# Editing a minibinder against a Clostridium HNH endonuclease motif protein

The starting design was a 78-residue minibinder that lay with its third and fourth helices against the target, an HNH endonuclease signature motif containing protein from Clostridium. All structures and outcomes described here were computed, and none was measured in an experiment.

Target sequence (possibly one domain of the protein): MIYRKCSWHGCTKIINETEVYCKYHIEKADAENKKRYREYDNRRRRDEEQKKYHTFYVSKEWINLSEVIKKHFFGMCIVCWLRGYEDIECTTTHHIEELRKRFDLRLDEDNLAPLCSSCHQKVHKEYNLGHKEELNMKKILYEAINKFNKEYYS

Starting binder: DRRRRREVERLFDELEELLDDPDFREVFPDENAFVADLVARFRSSEDRSLERLIRKLRFIIIYIRRLLRRYRRRRRRR

Co-folded model of the target and the binder:
Amino acid sequence: MIYRKCSWHGCTKIINETEVYCKYHIEKADAENKKRYREYDNRRRRDEEQKKYHTFYVSKEWINLSEVIKKHFFGMCIVCWLRGYEDIECTTTHHIEELRKRFDLRLDEDNLAPLCSSCHQKVHKEYNLGHKEELNMKKILYEAINKFNKEYYS
Amino acid sequence: DRRRRREVERLFDELEELLDDPDFREVFPDENAFVADLVARFRSSEDRSLERLIRKLRFIIIYIRRLLRRYRRRRRRR
């Protein structure tokens, strides 16, 4: 009859040679493996999504559309325009419905808002505060765009 | 509202001068054509608040001046 030590670090239990872990550590080892696999799979999915977004943001279609949007709004940050400022230049074309939730809308002109750096940061902050805050911010952005278009393009 | 009408006239005059600017015409021909069309539409619009028209004209002027300022800055650096 041949025996071995449980392979869990620090365990001193003696078990049959055909086993790797004692009864207690078999359950812990299974839980640890399941957690590790879940973490690996989550990281892999995140990495794949980051590649997809990077590829999109450097694409000619996006760069051209982003410049068309900025020109349509005279280079103005739409939020600053709504607040009554006259000379606050945009630096970013923001996806109102973000790529991770609505990738199908990535080139939809109605989903795009020109923002300055400060307003872009504020919009992201509101999106991250909660679902209510996100919905309210999107409503403001859509209303600003609609009002702008009515004033300059009707 | 003679004062607002005079301001509108002044702003249109400024836009026409900018449209004729050689840098604007030669370096930014698509933008020049776009603004010229927009100005013609603003002139033909009669049911506008003068205050809103003034705001629209000022925005376009600021846009053109920004384009030209950047171009002229880059030109000095070569």
């Amino acid at each position: 009859m041949i025996y071995r030590k449980c392979s869990w670090h620090g365990c001193t239990k003696i078990i049959n040679e055909t086993e790797v872990y004692c009864k207690y550590h078999i359950e812990k080892a299974d839980a640890e493996n399941k957690k590790r696999y879940r973490e690996y799979d989550n990281r892999r999915r995140r990495d794949e999504e980051q590649k997809k977004y990077h590829t999109f943001y450097v694409s000619k279609e996006w760069i051209n559309l982003s410049e068309v949007i900025k020109k349509h709004f005279f280079g103005m940050c739409i939020v600053c325009w709504l607040r009554g400022y006259e000379d606050i230049e945009c630096t970013t074309t923001h996806h109102i419905e973000e790529l991770r939730k609505r990738f199908d809308l990535r080139l939809d002109e109605d989903n795009l808002a020109p923002l300055c750096s400060s307003c872009h940061q504020k919009v992201h902050k509101e999106y991250n505060l909660g679902h209510k805050e996100e919905l309210n911010m999107k409503k403001i952005l859509y209303e600003a765009i609609n009002k702008f278009n009515k004033e300059y393009y009707s | 509202d003679r004062r607002r009408r005079r301001e509108v006239e002044r702003l249109f005059d400024e836009l026409e001068e900018l449209l004729d600017d050689p840098d604007f015409r030669e370096v930014f021909p698509d933008e020049n054509a776009f603004v010229a069309d927009l100005v013609a539409r603003f002139r033909s619009s009669e049911d506008r608040s003068l205050e809103r028209l003034i705001r629209k004209l000022r925005f376009i002027i600021i846009y053109i001046r920004r384009l030209l300022r950047r171009y002229r800055r880059r030109r000095r650096r070569r």

The binder's Phe34, Leu38, Ile60 and Tyr63 gathered around Phe74, a loop residue of the target, while the binder's Phe59 lay against target Trp81, Glu86 and Tyr152. Charged residues bordered this patch, with salt bridges running from the binder's Glu31, Arg66 and Arg70 to the target's Lys71, Asp87 and Glu89, respectively.

Each mutant carried one binder edit and was compared with the current lead, the best design up to that point.

## 1. R66L

The binder's Arg66, on helix 4, formed a salt bridge with target Asp87, hydrogen-bonded to the backbone of Phe74 and rested against Glu89. With leucine in its place, predicted affinity fell. The mutant could not be placed reliably on the target. Leucine has neither a charge nor a side-chain hydrogen-bond donor, which probably made it a poor partner for this acidic loop.

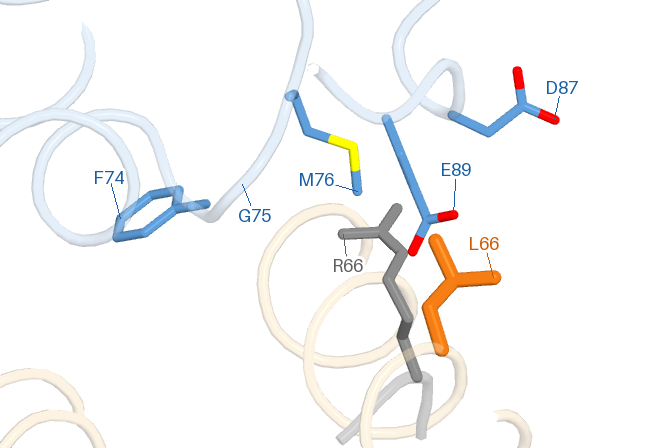
R66L near target Phe74, Asp87 and Glu89, with the old side chain in gray, the new one in orange and target residues in blue. In every panel, a dashed line is a polar contact in that particular model; the text counts only contacts that most of the models share.

## 2. R66W

The same arginine, with its links to target Asp87 and the Phe74 backbone, was changed to tryptophan. This mutant scored below the current lead, and its binding position was uncertain. That neither a medium nor a large hydrophobic residue could stand in suggested a need for arginine's charge and flexible reach.

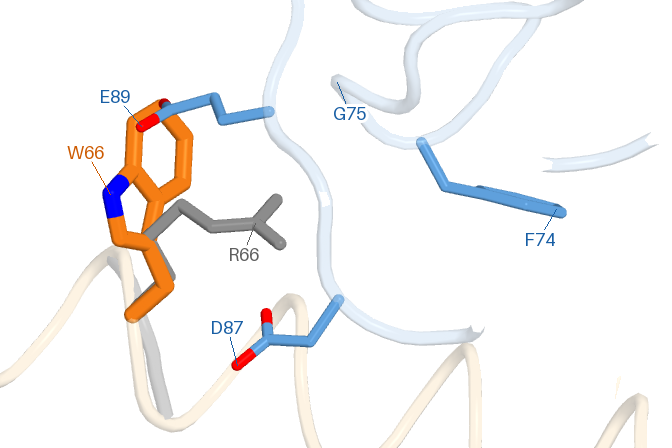
R66W, overlaid on the earlier design's pose, near target Phe74, Asp87 and Glu89.

## 3. E31L

On helix 3, the binder's Glu31 lay against target Lys71 and formed a salt bridge with it. Substituting leucine was expected to hurt binding. No dependable pose emerged, but a plausible reason was that leucine offered nothing polar to the lysine's charged tip.

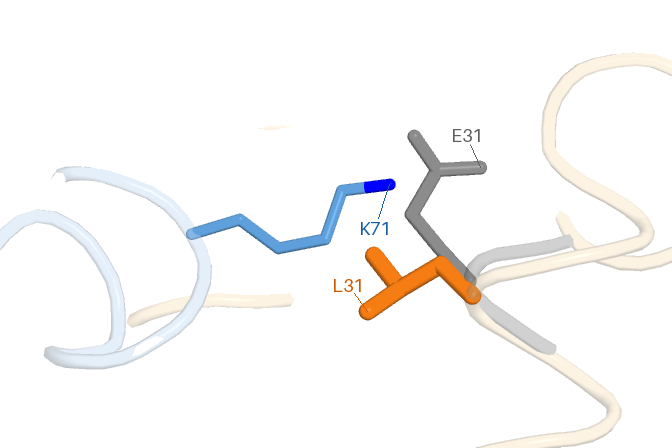
E31L, overlaid on the earlier design's pose, beside target Lys71.

## 4. Y63L

The binder's Tyr63, on helix 4, pressed against the ring of target Phe74. Predicted affinity fell sharply when it became leucine, and the complex had no well-defined arrangement. Leucine is also hydrophobic, so the loss probably reflected something more specific, such as tyrosine's broad, flat ring.

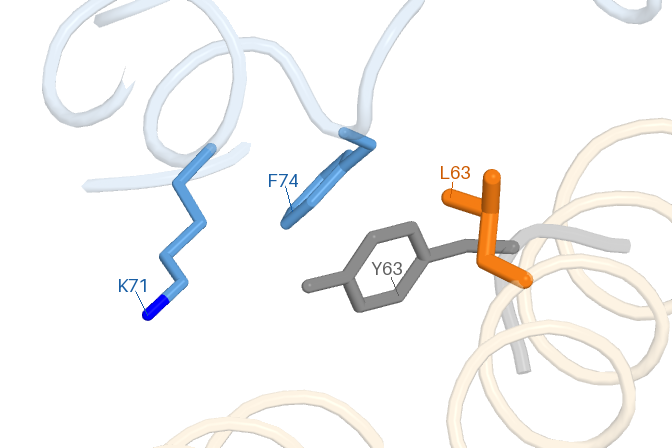
Y63L with target Lys71 and Phe74.

## 5. F34H

Phe34, on the binder's helix 3, touched target Phe74 and Tyr153. The histidine mutant scored far above the starting design and became the current lead.

His34 kept both contacts and added a hydrogen bond to Tyr153, while the binder's Phe59 lost touch with target Tyr152. Histidine probably suited this spot because its ring can lie against aromatic neighbours while also offering a nitrogen for hydrogen bonding, which phenylalanine cannot do.

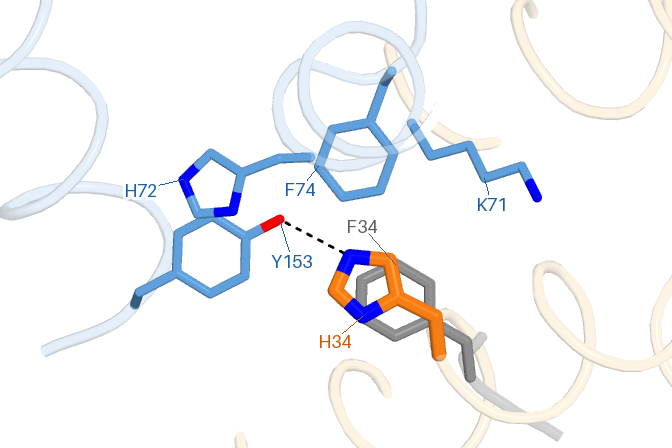
F34H among target Lys71, His72, Phe74 and Tyr153.

## 6. R41S

Farther along helix 3, the binder's Arg41 only grazed target Tyr153. Changing it to serine lowered predicted affinity.

Ser41 made no lasting contact with the target, although the binder's Phe59 gained contacts with target Phe74, Phe148 and Tyr152. These changes did not readily explain the result. Serine's weaker tendency to form helices may have contributed.

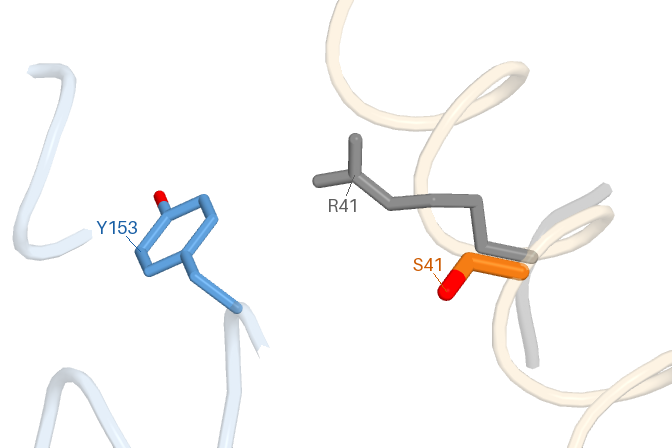
R41S near target Tyr153.

## 7. L38V

In the current lead, the binder's Leu38 sat a helical turn from His34 and likewise touched target Phe74 and Tyr153. Shortening it to valine was expected to help binding, and this mutant took over as the current lead.

Val38 retained both partners, while the binder's Lys56 stopped packing against target Glu151. With no new contact to account for the gain, one possibility was that the smaller side chain fitted more comfortably against the aromatic rings.

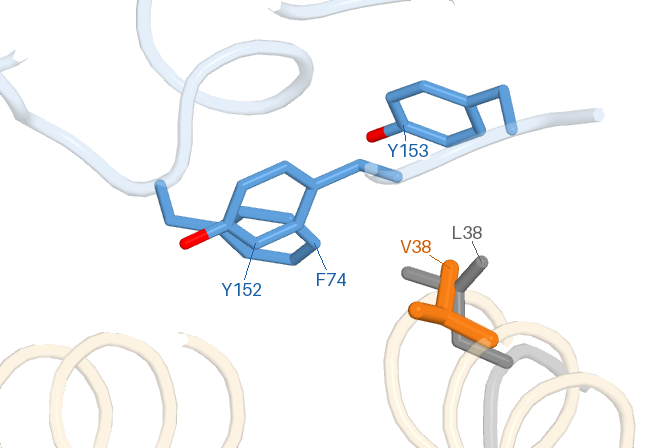
L38V with target Phe74, Tyr152 and Tyr153.

## 8. F59L

The binder's Phe59, on helix 4, now lay against target Met76, Trp81 and Glu86. Predicted affinity rose with leucine, and the edit was carried forward alongside F34H and L38V.

Leu59 gave up Trp81, kept Met76 and Glu86, and reached Phe74 and Tyr152. Elsewhere, binder Val35 met target Phe74, binder Arg52 met Glu151, and binder Arg55 met Gly84. Replacing a rigid ring with a smaller, branched side chain may have let both helices settle more snugly.

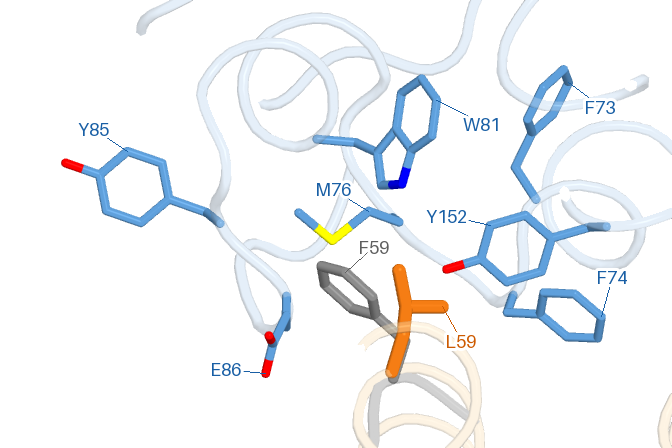
F59L surrounded by target Phe74, Met76, Trp81, Glu86 and Tyr152.

## 9. E31Q

The binder's Glu31, still salt-bridged to target Lys71, was replaced by its neutral counterpart, glutamine. The mutant scored about level with the current lead and was not adopted.

Gln31 stayed against Lys71 without the salt bridge, and the binder's His34 also touched that lysine. The charge therefore seemed dispensable. Leucine's earlier result, though obtained in the starting design, suggested that polarity mattered more.

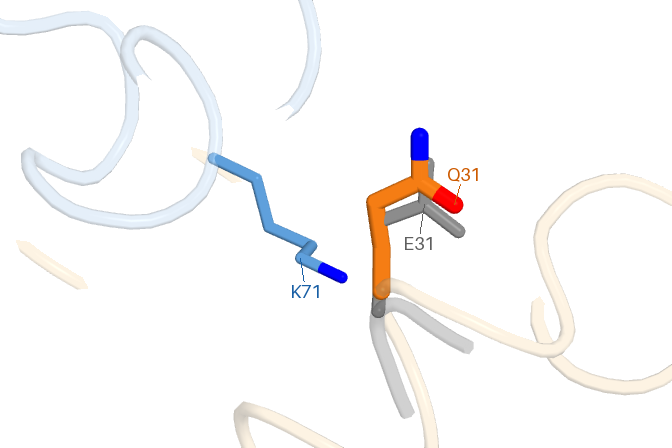
E31Q beside target Lys71.

## 10. I60S

Ile60, on the binder's helix 4, nestled against target Phe74 and Tyr152. Exchanging it for serine was expected to hurt binding severely.

Ser60 merely brushed Phe74 and no longer reached Tyr152. Other contacts shifted too: binder Glu31 lost its salt bridge to target Lys71, and binder Arg55 lost its hydrogen bond to the Tyr85 backbone, while binder Arg41 gained one to the Tyr153 backbone. The small, polar serine probably left a gap in the hydrophobic centre of the interface.

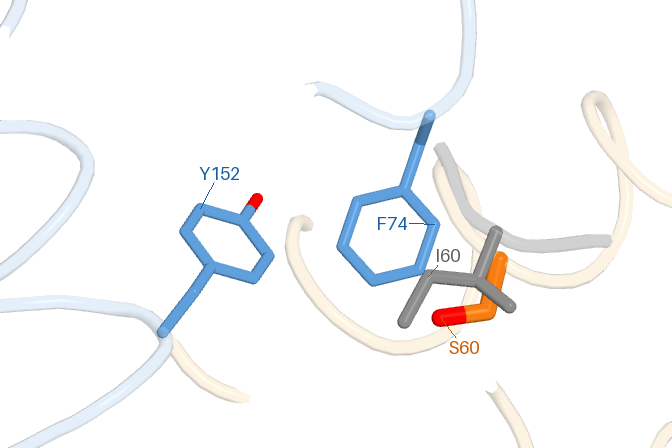
I60S with target Phe74 and Tyr152.

## 11. E31D

The binder's Glu31, partner of target Lys71, was shortened to aspartate. Predicted affinity held roughly steady, so the current lead stayed. Asp31 preserved both the packing and the salt bridge, perhaps because the flexible lysine could adjust to a shorter partner.

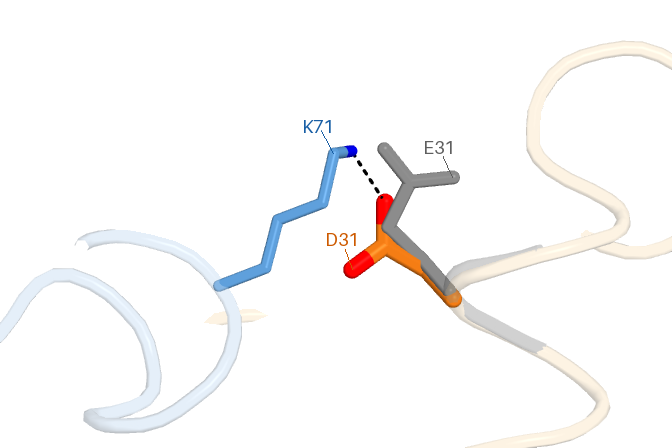
E31D beside target Lys71.

## 12. R55P

The binder's Arg55, on helix 4, hydrogen-bonded to the backbones of target Trp81 and Tyr85 and lay along Trp81, Gly84 and Glu86. With proline there, the mutant scored much the same as the current lead, which remained in place.

Pro55 made only glancing contact with target Glu86 and Tyr152, and the binder's Arg52 and Leu59 lost target Glu151 and Tyr152, respectively. The contacts did not explain this tolerance, especially as proline tends to disturb helices. Arginine's many interactions apparently added little net benefit.

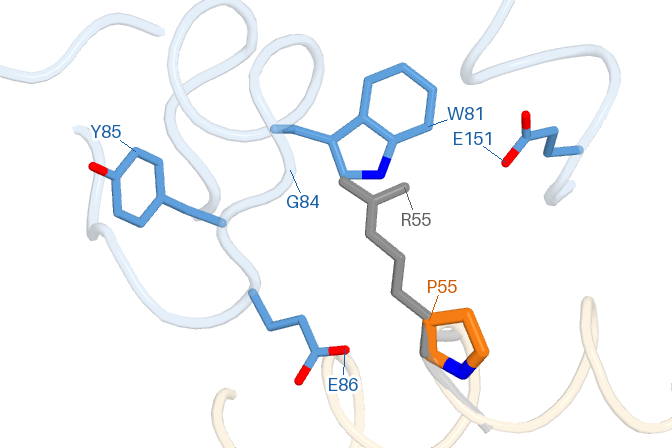
R55P near target Trp81, Gly84, Tyr85 and Glu86.

## 13. I60L

The binder's Ile60, in contact with target Phe74 and Tyr152, was changed to its isomer leucine. The edit was expected to make little difference and was not kept.

Leu60 held on to Phe74 but not Tyr152, and the binder's Tyr63 lost contact with target Gly75. Taken with the serine mutant, this suggested that hydrophobic bulk against Phe74 mattered more than the exact branching.

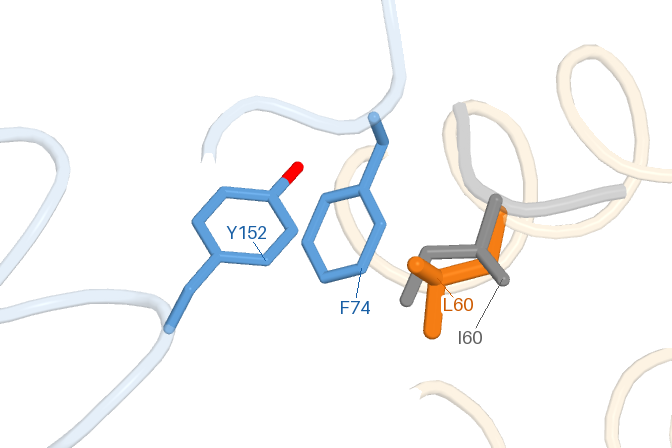
I60L with target Phe74 and Tyr152.

## 14. Y63K

In the current lead, the binder's Tyr63 covered target Phe74 and Gly75. The lysine mutant scored far below that design, and no trustworthy pose was found. Both a hydrophobic and a charged replacement had now fared badly, which pointed to a need for the aromatic ring, although no other ring was tried.

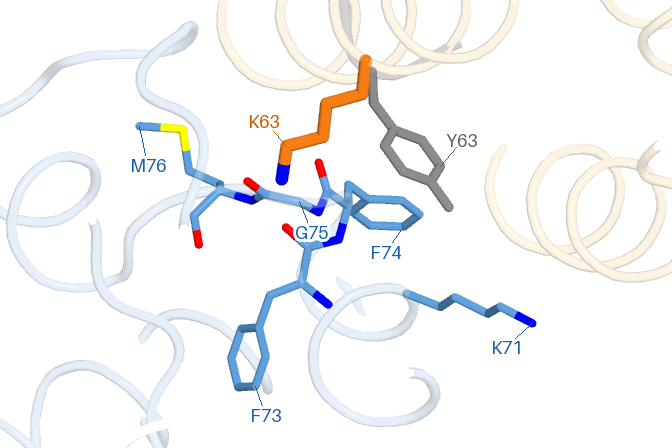
Y63K, overlaid on the earlier design's pose, near target Lys71, Phe74, Gly75 and Met76.

## 15. R70Y

Farther along helix 4, the binder's Arg70 formed a salt bridge with target Glu89. Tyrosine left predicted affinity essentially unchanged, and arginine was retained.

Tyr70 rested against Glu89 and hydrogen-bonded to it, while the binder's Arg66 gained a hydrogen bond to the backbone of target Gly75. A neutral donor seemed able to serve this glutamate about as well as a charged one.

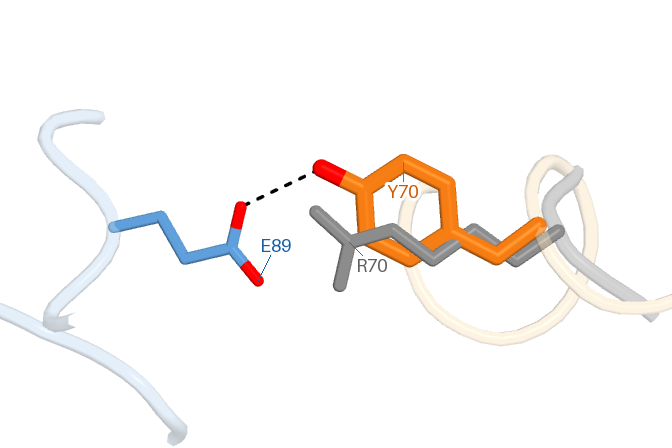
R70Y beside target Glu89.

## 16. R58M

The binder's Arg58, on helix 4, leaned against target Glu86. The methionine mutant scored on a par with the current lead and was set aside.

Met58 had no persistent target contact. Binder His34 picked up target Lys71, while binder Glu31 lost its salt bridge there and binder Arg52 left target Glu151. These contacts, like that of Arg58, were probably of minor importance.

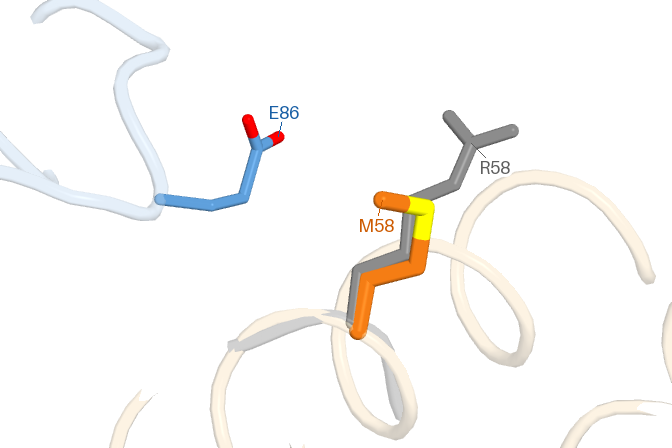
R58M near target Glu86.

## 17. R55F

The binder's Arg55, with its hydrogen bonds to the backbones of target Trp81 and Tyr85, was changed to phenylalanine. This was expected neither to help nor to hurt appreciably, and the current lead stood.

Phe55 lay across target Trp81, Gly84, Tyr85 and Glu86 without those bonds. Binder Arg52 traded its packing against target Glu151 for a salt bridge, and binder Arg58 and Leu59 lost target Glu86 and Tyr152, respectively. Since proline had been tolerated too, the position appeared simply undemanding.

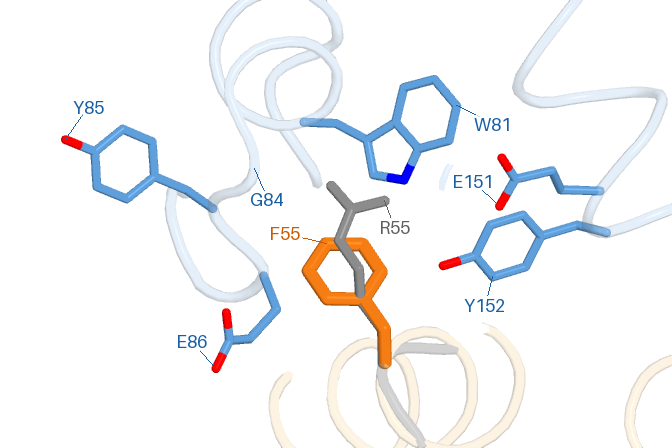
R55F with target Trp81, Gly84, Tyr85 and Glu86.

## 18. K56R

Lys56, on the binder's helix 4, hydrogen-bonded to the backbone of target Glu151 and lay against Glu151 and Tyr152. Predicted affinity barely moved with arginine, so the edit was not taken up.

Arg56 kept both neighbours but lacked the hydrogen bond, and the binder's Arg52 drew away from Glu151. Either long, positively charged side chain seemed adequate here.

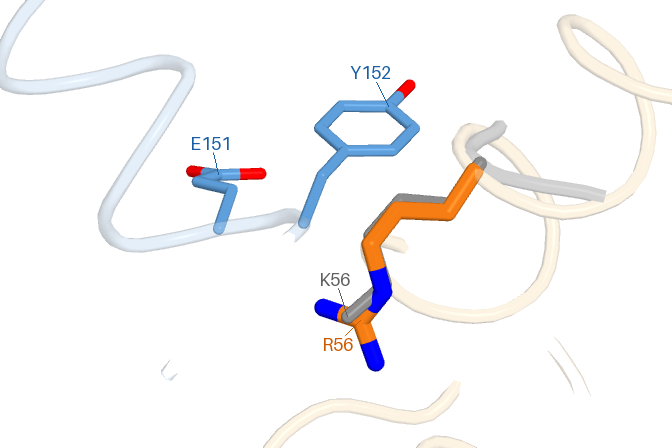
K56R with target Glu151 and Tyr152.

## The final design

The best design overall was mutant 8, which combined F34H, L38V and F59L. It scored far above the starting design, and its interface was predicted with confidence.

Final binder: DRRRRREVERLFDELEELLDDPDFREVFPDENAHVADVVARFRSSEDRSLERLIRKLRLIIIYIRRLLRRYRRRRRRR

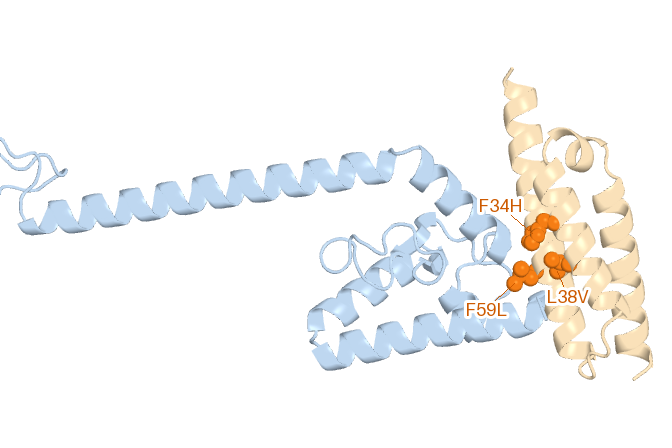
The whole final complex, with the target in pale blue, the binder in pale orange and the side chains that differ from the start as orange spheres.

## What the predictions favored for this target

The predictions favored a close hydrophobic fit around the target's Phe74, extending to Tyr152 and Tyr153. On the binder, this meant tyrosine at 63, isoleucine or leucine at 60, and smaller hydrophobic residues at 38 and 59, where valine beat leucine and leucine beat phenylalanine. The largest predicted gain came from histidine at 34, which combined ring packing with a hydrogen bond to target Tyr153.

Around that centre, the models preferred arginine at binder position 66, facing the acidic loop with target Asp87 and Glu89, and a polar residue at 31, charged or neutral, facing target Lys71. Binder positions 55, 56, 58 and 70 tolerated the replacements tried but gained nothing from them.

The changes expected to hurt binding most were removing the ring at 63 and putting a small polar residue at 60. Hydrophobic residues at 31 or 66 were also disfavored, as was serine at 41, even though the arginine there had only grazed the target.